Q: The target is the F5/8 type C domain-containing protein from Hexacorallia.

Target sequence: MFLIAACGPLGMEDRRIQDSQINSSSDWDGFHRAALARLHNEMSGGDKGAWSAKEKQIGEYLQIDLGQVTWITHAATQGRHEIDREINQWVMSYKLTYSDDGAEWKEYKEAGQTKVFSANRDRDSVVTNPLFPAIKSRYIRFLPLTWYKHISMRVEIYGCGL

Starting minibinder: QNKHLRTVVAKHGDYAIIHVLPFYPLPSEKEIAEKKAKIVVKKLKEFLEEYAEVEIVEGEEQAQFRIPLSEKLTKEKIAKKVEELLKEVA

This is the structural model for those sequences.
Amino acid sequence: MFLIAACGPLGMEDRRIQDSQINSSSDWDGFHRAALARLHNEMSGGDKGAWSAKEKQIGEYLQIDLGQVTWITHAATQGRHEIDREINQWVMSYKLTYSDDGAEWKEYKEAGQTKVFSANRDRDSVVTNPLFPAIKSRYIRFLPLTWYKHISMRVEIYGCGL
Amino acid sequence: QNKHLRTVVAKHGDYAIIHVLPFYPLPSEKEIAEKKAKIVVKKLKEFLEEYAEVEIVEGEEQAQFRIPLSEKLTKEKIAKKVEELLKEVA
Repeated sequence: MFLIAACGPLGMEDRRIQDSQINSSSDWDGFHRAALARLHNEMSGGDKGAWSAKEKQIGEYLQIDLGQVTWITHAATQGRHEIDREINQWVMSYKLTYSDDGAEWKEYKEAGQTKVFSANRDRDSVVTNPLFPAIKSRYIRFLPLTWYKHISMRVEIYGCGL
Repeated sequence: QNKHLRTVVAKHGDYAIIHVLPFYPLPSEKEIAEKKAKIVVKKLKEFLEEYAEVEIVEGEEQAQFRIPLSEKLTKEKIAKKVEELLKEVA
């Protein structure tokens, strides 16, 4: 109740979503862990500038537990931050799945078809994709479908409390 | 912030996307929130249709609009109308 926000970012960038709420199918290693997938995150102190999956394969995912059922209206993505700009990694397209219980997952669809979102084409530009319709759920997964060099991403999700 | 509704008015390229979402922190408030949402959706549809063909997706608990923006219909004008409608169902 006291933490019900207006509509807007749900807390990846500003850390209202705690690190323990951010999980993945796999991580390249501990310096590429899921909790680094916050929009606008930058590499720091040995930690790299995004989540990176262990393998380059369809089936990898980044998962956010919002802690409660929430309306989700938009998703935004970035590639991997890198100070020297020598590492070029980003997700180029993804689908979304969502769940209320973390066990039974639904694919996000528009007009009866699984929605494939166009994502990033560079390291740092933010690509924001609206959901039409919105998702009402507690959990959401980004499932990369195509990528440049490796599966690495930073994200934000937007919505409204219930 | 309306007691029973949340709305999002967002620009995406040359379009606006508008979400009208019921808000009911208590389960007993679900019916009133959904009733208010339907009123706003109906009136918002009537408003938007004066400007352009609007794409509407309606579900049991939500409705969403996508409409092209123009000189006569800006994101700010839509947001102002939504605010007005929210006050009417307060």

A: All structures and binding changes here come from computer predictions, not lab measurements.

Q: Quick check on H19Y with I56S: predicted gain, loss, or wash?

A: Gain. In the binder's second strand, His19 rests against the target's Thr73 and Ala134. Tyr19 keeps both, reaches His74 and Leu131, and hydrogen-bonds to the backbone of Thr73 and Leu131. Position 56, in the third strand, only grazes the target's Phe132 either way. The binder's Tyr24 and Gln62 lose their hydrogen bonds. Tyrosine's longer reach and hydroxyl plausibly explain the gain, though neither mutation is tested alone. This becomes the incumbent, the design to beat.

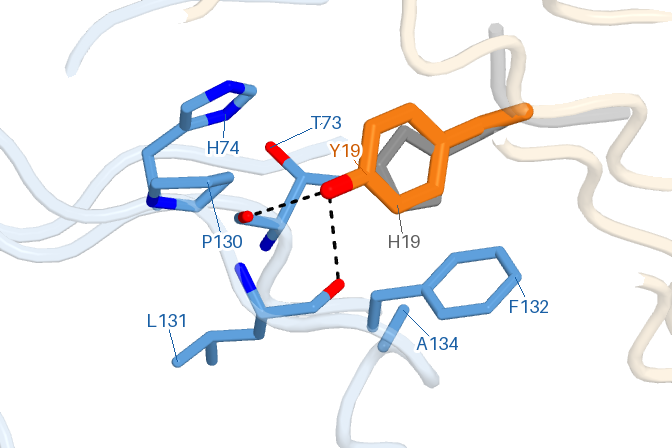
H19Y is shown with the target's Thr73, His74, Leu131 and Ala134, with the old side chain gray, the new one orange and target residues blue. Each close-up shows one of several predicted models, with close polar atoms joined by dashes; the description keeps to bonds found in a majority of the models.

Q: Is the R6I and H12L variant worth synthesizing for tighter binding?

A: No, it is predicted to bind far worse. In the incumbent's first strand, Arg6 lies against the target's Cys7 and Cys160 and hydrogen-bonds to the backbone of Ala5, while His12 touches Pro130. The variant has no reliable predicted placement, so its contacts can't be read. Losing two polar side chains may matter, but their effects can't be separated.

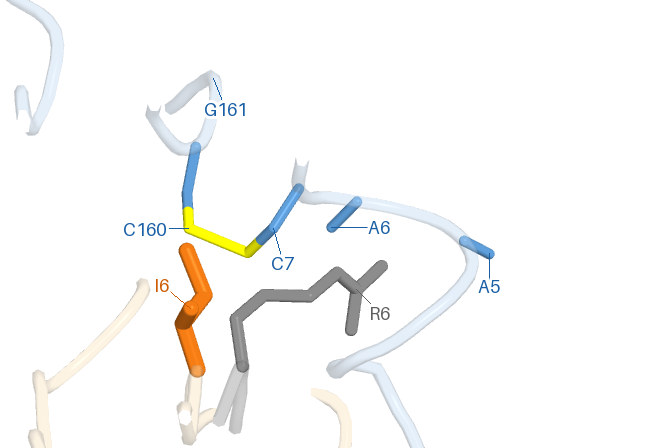
R6I is shown near the target's Ala5, Cys7 and Cys160.

Q: What's Y24I likely to do to binding?

A: Likely enhance it. The binder's Tyr24, in a loop, now only skims the target's Lys136 and Leu162, and Ile24 makes no lasting contact. Nearby, the binder's Pro22 settles against the target's Trp71, while Phe23 leaves Gly161. The benefit may be indirect, through how the loop sits. Ile24 joins the incumbent.

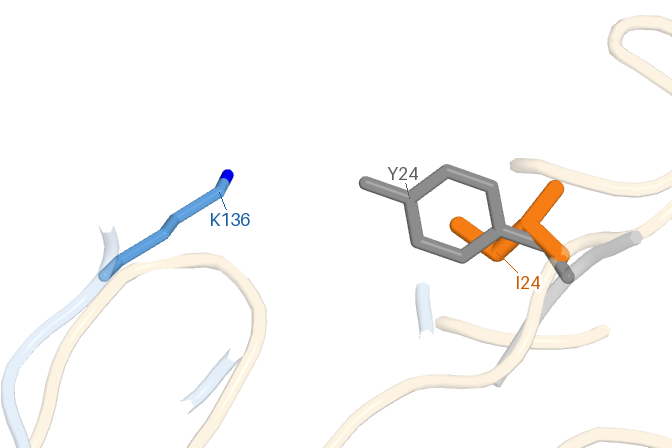
Y24I is shown with the target's Lys136.

Q: I only have budget for variants that improve binding. Does L21W with F23L qualify?

A: It doesn't; predicted binding drops sharply. Leu21, in the binder's second strand, sits against the target's Trp71 and Cys160. Trp21 adds Thr73 and Ala134, but the binder's Tyr19 loses His74 and Pro22 loses Trp71. In the loop, Leu23 only brushes Leu3 and Leu162, whereas Phe23 rests against Leu162. The bulky indole may crowd its neighbors, or the smaller leucine may cover too little.

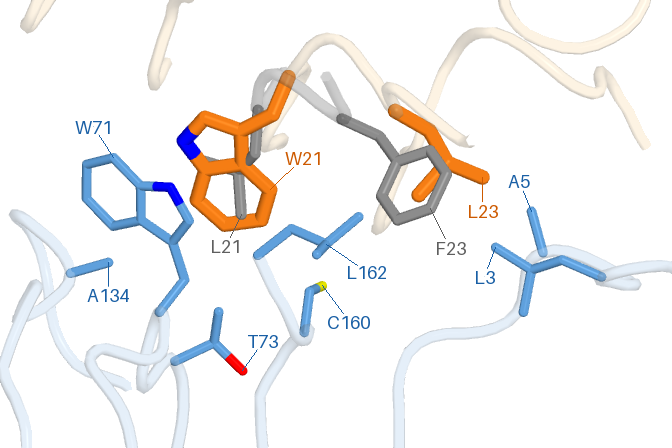
L21W and F23L are shown with the target's Trp71, Thr73, Cys160 and Leu162.

Q: R6I, L21Y and P22V together: gain, loss, or wash?

A: A large predicted loss. The binder's Ile6 touches just Ala5 on the target, giving up arginine's contacts with Ala6, Cys7 and Cys160. Tyr21 keeps leucine's partners and adds Thr73, while Val22 lacks proline's hold on Trp71. A short, branched residue at 6 may lack the reach, but any of the three could be responsible.

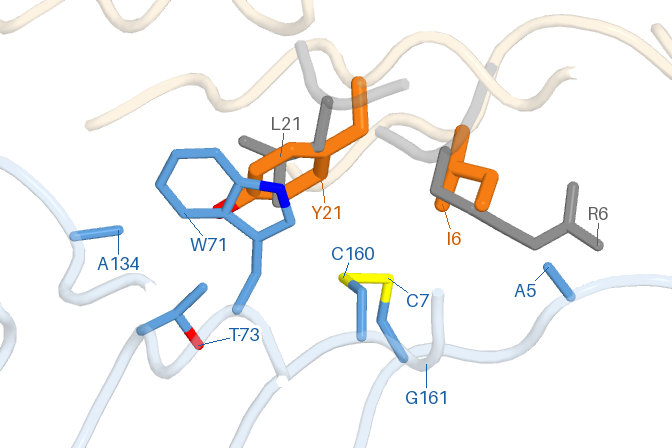
L21Y and R6I are shown with the target's Ala5, Cys7, Trp71 and Cys160.

Q: Is S56W worth making?

A: No, it probably binds much worse. Like serine, the binder's Trp56 hardly meets the target's Phe132. Elsewhere, the binder's Arg6, Tyr19 and Pro22 lose contacts, while Phe23, Glu61 and Gln62 gain some. That mixed exchange doesn't explain so large a drop, though the big ring evidently finds nothing new to grip.

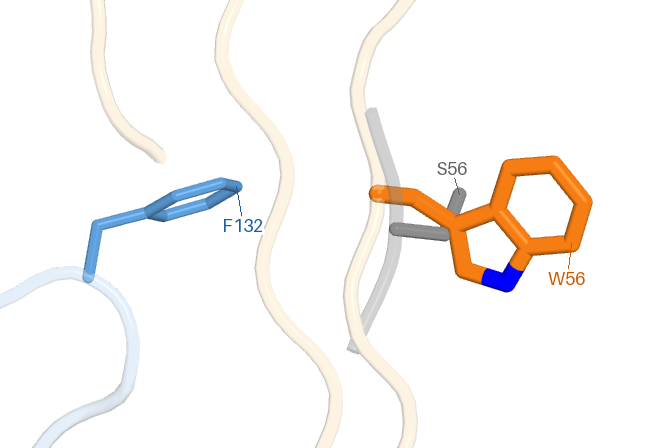
S56W is shown with the target's Phe132.

Q: What are V9A, A10Y and L21Q likely to do?

A: Likely diminish binding severely, and the variant can't be placed on the target with confidence. The incumbent's Val9 and Ala10, in the first strand, make only glancing contacts, mostly with the target's N-terminus. Glutamine at 21 replaces a leucine that suits the nonpolar Trp71 and Cys160. That is a reasonable suspect, but the other two could also disturb the strand.

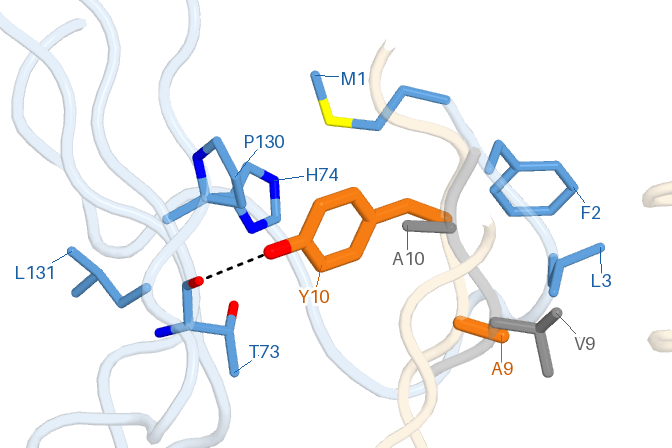
A10Y and V9A are shown with the target's Met1, Phe2 and His74.

Q: Does H12E with P22A qualify for my budget?

A: It doesn't; predicted binding goes down. The binder's Glu12 still touches the target's Pro130, but brings a negative charge to that nonpolar ring. Ala22 trades proline's packing on Trp71 for a backbone hydrogen bond to it. The binder's Glu61 gains Trp71 and Gln62 regains its bond to the Ala134 backbone, while Gln64 loses packing there. The contacts don't show which mutation is costly.

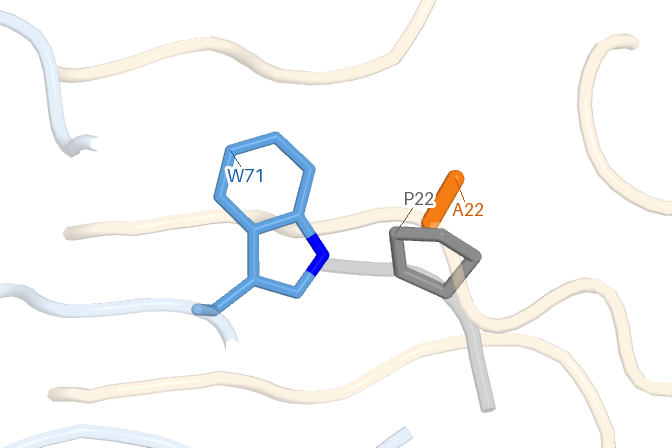
P22A is shown with the target's Trp71.

Q: Quick check on R6N, S56Y and K75A: gain, loss, or wash?

A: A predicted loss. The binder's Asn6 keeps the target's Cys7 and Cys160, drops Ala6 and bonds to the Gly161 backbone. Tyr56 finds no stable partner, and Val57 loses Pro133. In the second helix, Lys75 leans on the target's Phe2, whereas Ala75 just grazes Ile4. The binder's Val9 and Lys11 form new backbone bonds with Ile4 and Phe2, so extra hydrogen bonds don't guarantee a better prediction.

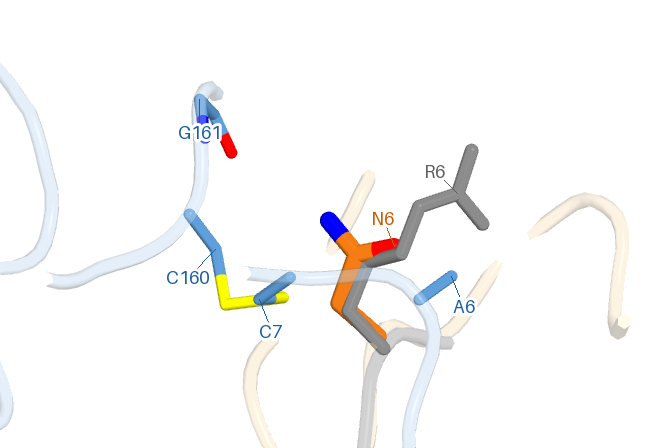
R6N is shown with the target's Cys7, Cys160 and Gly161.

Q: Is V9N with R66E worth synthesizing?

A: No, binding is expected to be far weaker. Arg66, in the binder's fourth strand, lies against the target's Phe132 and forms a salt bridge with Glu110. Glu66 keeps Phe132 but loses the bridge, and may repel Glu110. Asn9 loses valine's faint contacts, while the binder's Glu55 leaves Phe132 and Gln64 leaves Ala134. Charge reversal is a plausible cause, though it isn't tested alone.

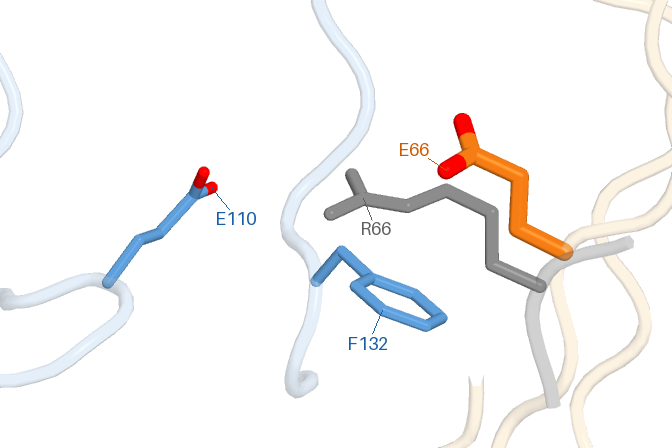
R66E is shown with the target's Glu110 and Phe132.

Q: What's Q62M likely to do to binding?

A: Likely diminish it greatly. In the binder's fourth strand, Met62 keeps glutamine's contact with the target's Trp71 and adds Ala134. The binder's Glu61 gains Lys136, but Arg6 loses Cys160 and Pro22 loses Trp71. Glutamine's amide may suit the target backbone here, although its bond to Ala134 is absent in the incumbent, so that explanation is tentative.

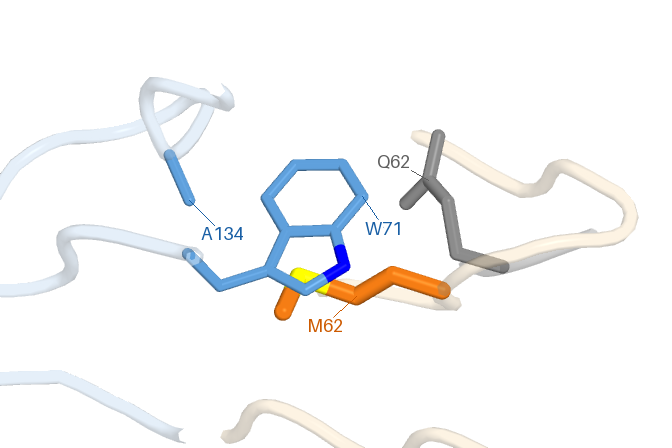
Q62M is shown with the target's Trp71 and Ala134.

Q: Does L21M earn a place in the budget?

A: It doesn't; modelled binding goes down. The binder's Met21 touches the same target residues as leucine, Trp71 and Cys160, but neighboring Pro22 loses Trp71. Given the tryptophan, tyrosine and glutamine variants too, I infer that this spot prefers leucine's compact, branched shape.

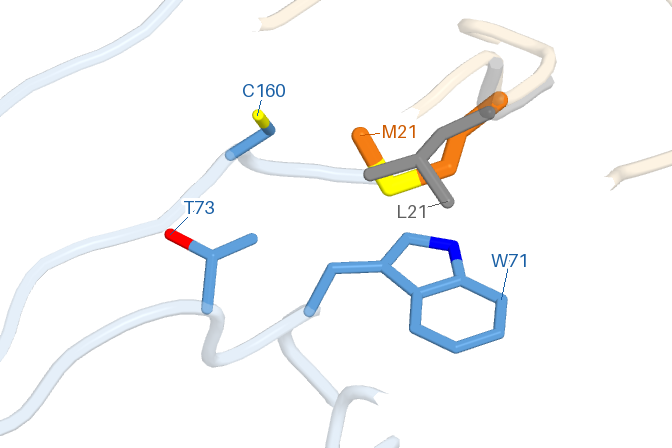
L21M is shown with the target's Trp71 and Cys160.

Q: P22A, Q64V and P68K: gain, loss, or wash?

A: A predicted gain. The binder's Ala22 again makes a backbone bond to the target's Trp71. In the fourth strand, Val64 gives up glutamine's packing and hydrogen bond at Ala134 but keeps Phe132 and Pro133, a nonpolar pair that should suit valine. Position 68 stays clear of the target. The binder's Gln62 bonds to the Ala134 backbone, His12 bonds to that of Thr128, and Glu61 meets Trp71, while Arg6, Ile17 and Tyr19 each shed a contact. P22A also appears in a losing step, so it can't claim the credit alone. All three enter the incumbent.

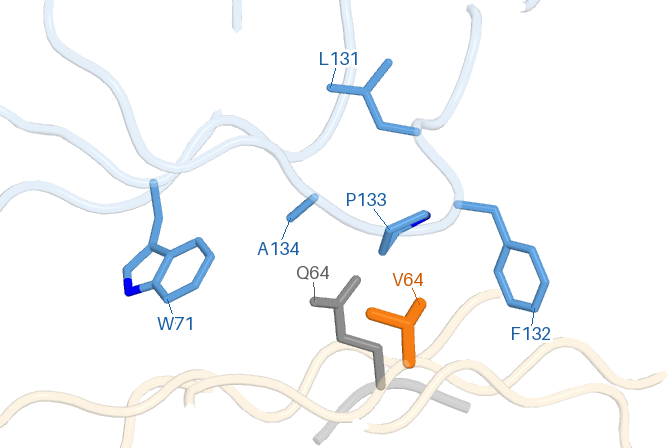
Q64V is shown with the target's Phe132, Pro133 and Ala134.

Q: Is I17L with I24Y worth synthesizing?

A: Yes, likely worth it; predicted binding improves. In the binder's second strand, Leu17 rests on the target's Pro130 as isoleucine does, and Tyr19 recovers His74. The restored Tyr24 hydrogen-bonds to the target's Lys136, which isoleucine's side chain can't do. Tyrosine lacks that bond in the step where removing it helps, so its value may depend on its surroundings, though Leu17 could also account for the gain. Both are carried forward.

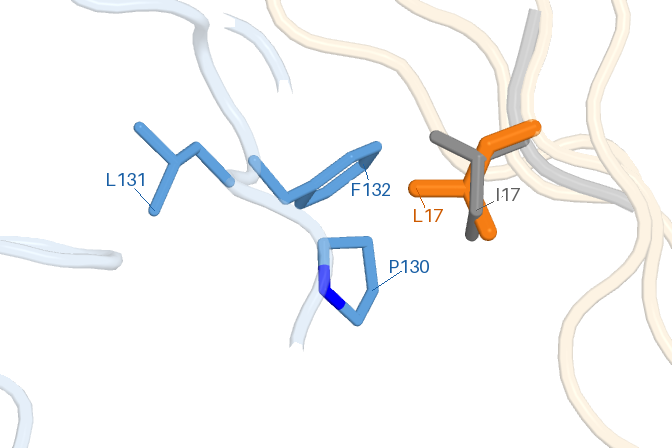
I17L is shown with the target's Pro130 and Phe132.

Q: What are R6K, Y19Q and V64I likely to do?

A: Likely diminish binding substantially, and the binder shifts on the target. Its Lys6 keeps the target's Cys160 but loses Cys7. Gln19 retains Thr73 packing and the Leu131 backbone bond, but loses tyrosine's other bond and its packing on His74, Leu131 and Ala134. Ile64 keeps valine's partners, while Glu55 leaves Phe132. Losing the ring at 19 seems the likeliest cause, but the mutations aren't separated.

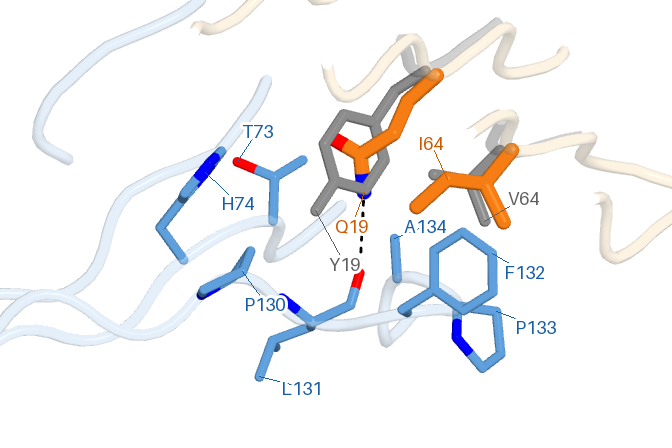
Y19Q and V64I are shown with the target's Thr73, His74, Leu131, Phe132 and Pro133.

Q: Which design comes out best overall?

A: The one carrying I17L, H19Y, P22A, I56S, Q64V and P68K, with Tyr24 restored. It is predicted to bind far better than the start, with a confidently modelled interface.

Its sequence: QNKHLRTVVAKHGDYALIYVLAFYPLPSEKEIAEKKAKIVVKKLKEFLEEYAEVESVEGEEQAVFRIKLSEKLTKEKIAKKVEELLKEVA

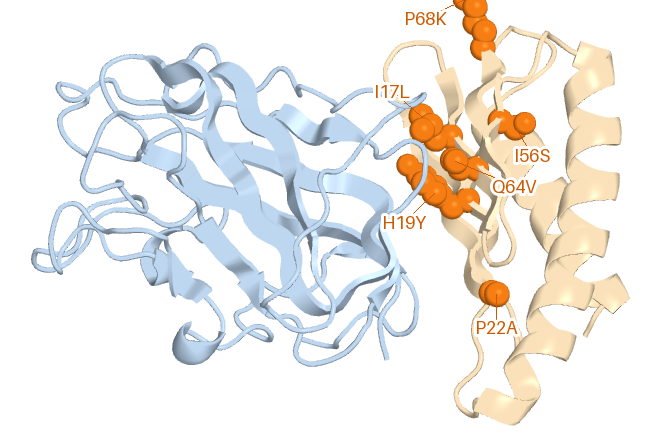
The final complex is shown with the target pale blue, the binder pale orange and side chains that differ from the start as orange spheres.

Q: What does this target want from a binder?

A: The predictions favor strands that cover the target's Trp71 and its Pro130 to Ala134 stretch, mixing nonpolar packing with hydrogen bonds to its backbone. On the binder, that means tyrosine at 19 to reach Thr73 and Leu131, leucine at 21 against Trp71, and glutamine at 62 beside Ala134. Ala22 supplies a backbone bond to Trp71, Leu17 and His12 cover Pro130, and valines at 57 and 64 meet Phe132 and Pro133.

At the edges, they favor arginine at 6 by the target's Cys7 and Cys160, arginine at 66 by Phe132, phenylalanine at 23 by Leu162, and Tyr24 and Glu61 facing Lys136.

They disfavor methionine at binder positions 21 and 62 and tryptophan at 56, each tested alone. Less certainly, they argue against aromatic or polar residues at 21, glutamine at 19, acids at 12 or 66, and replacing Arg6.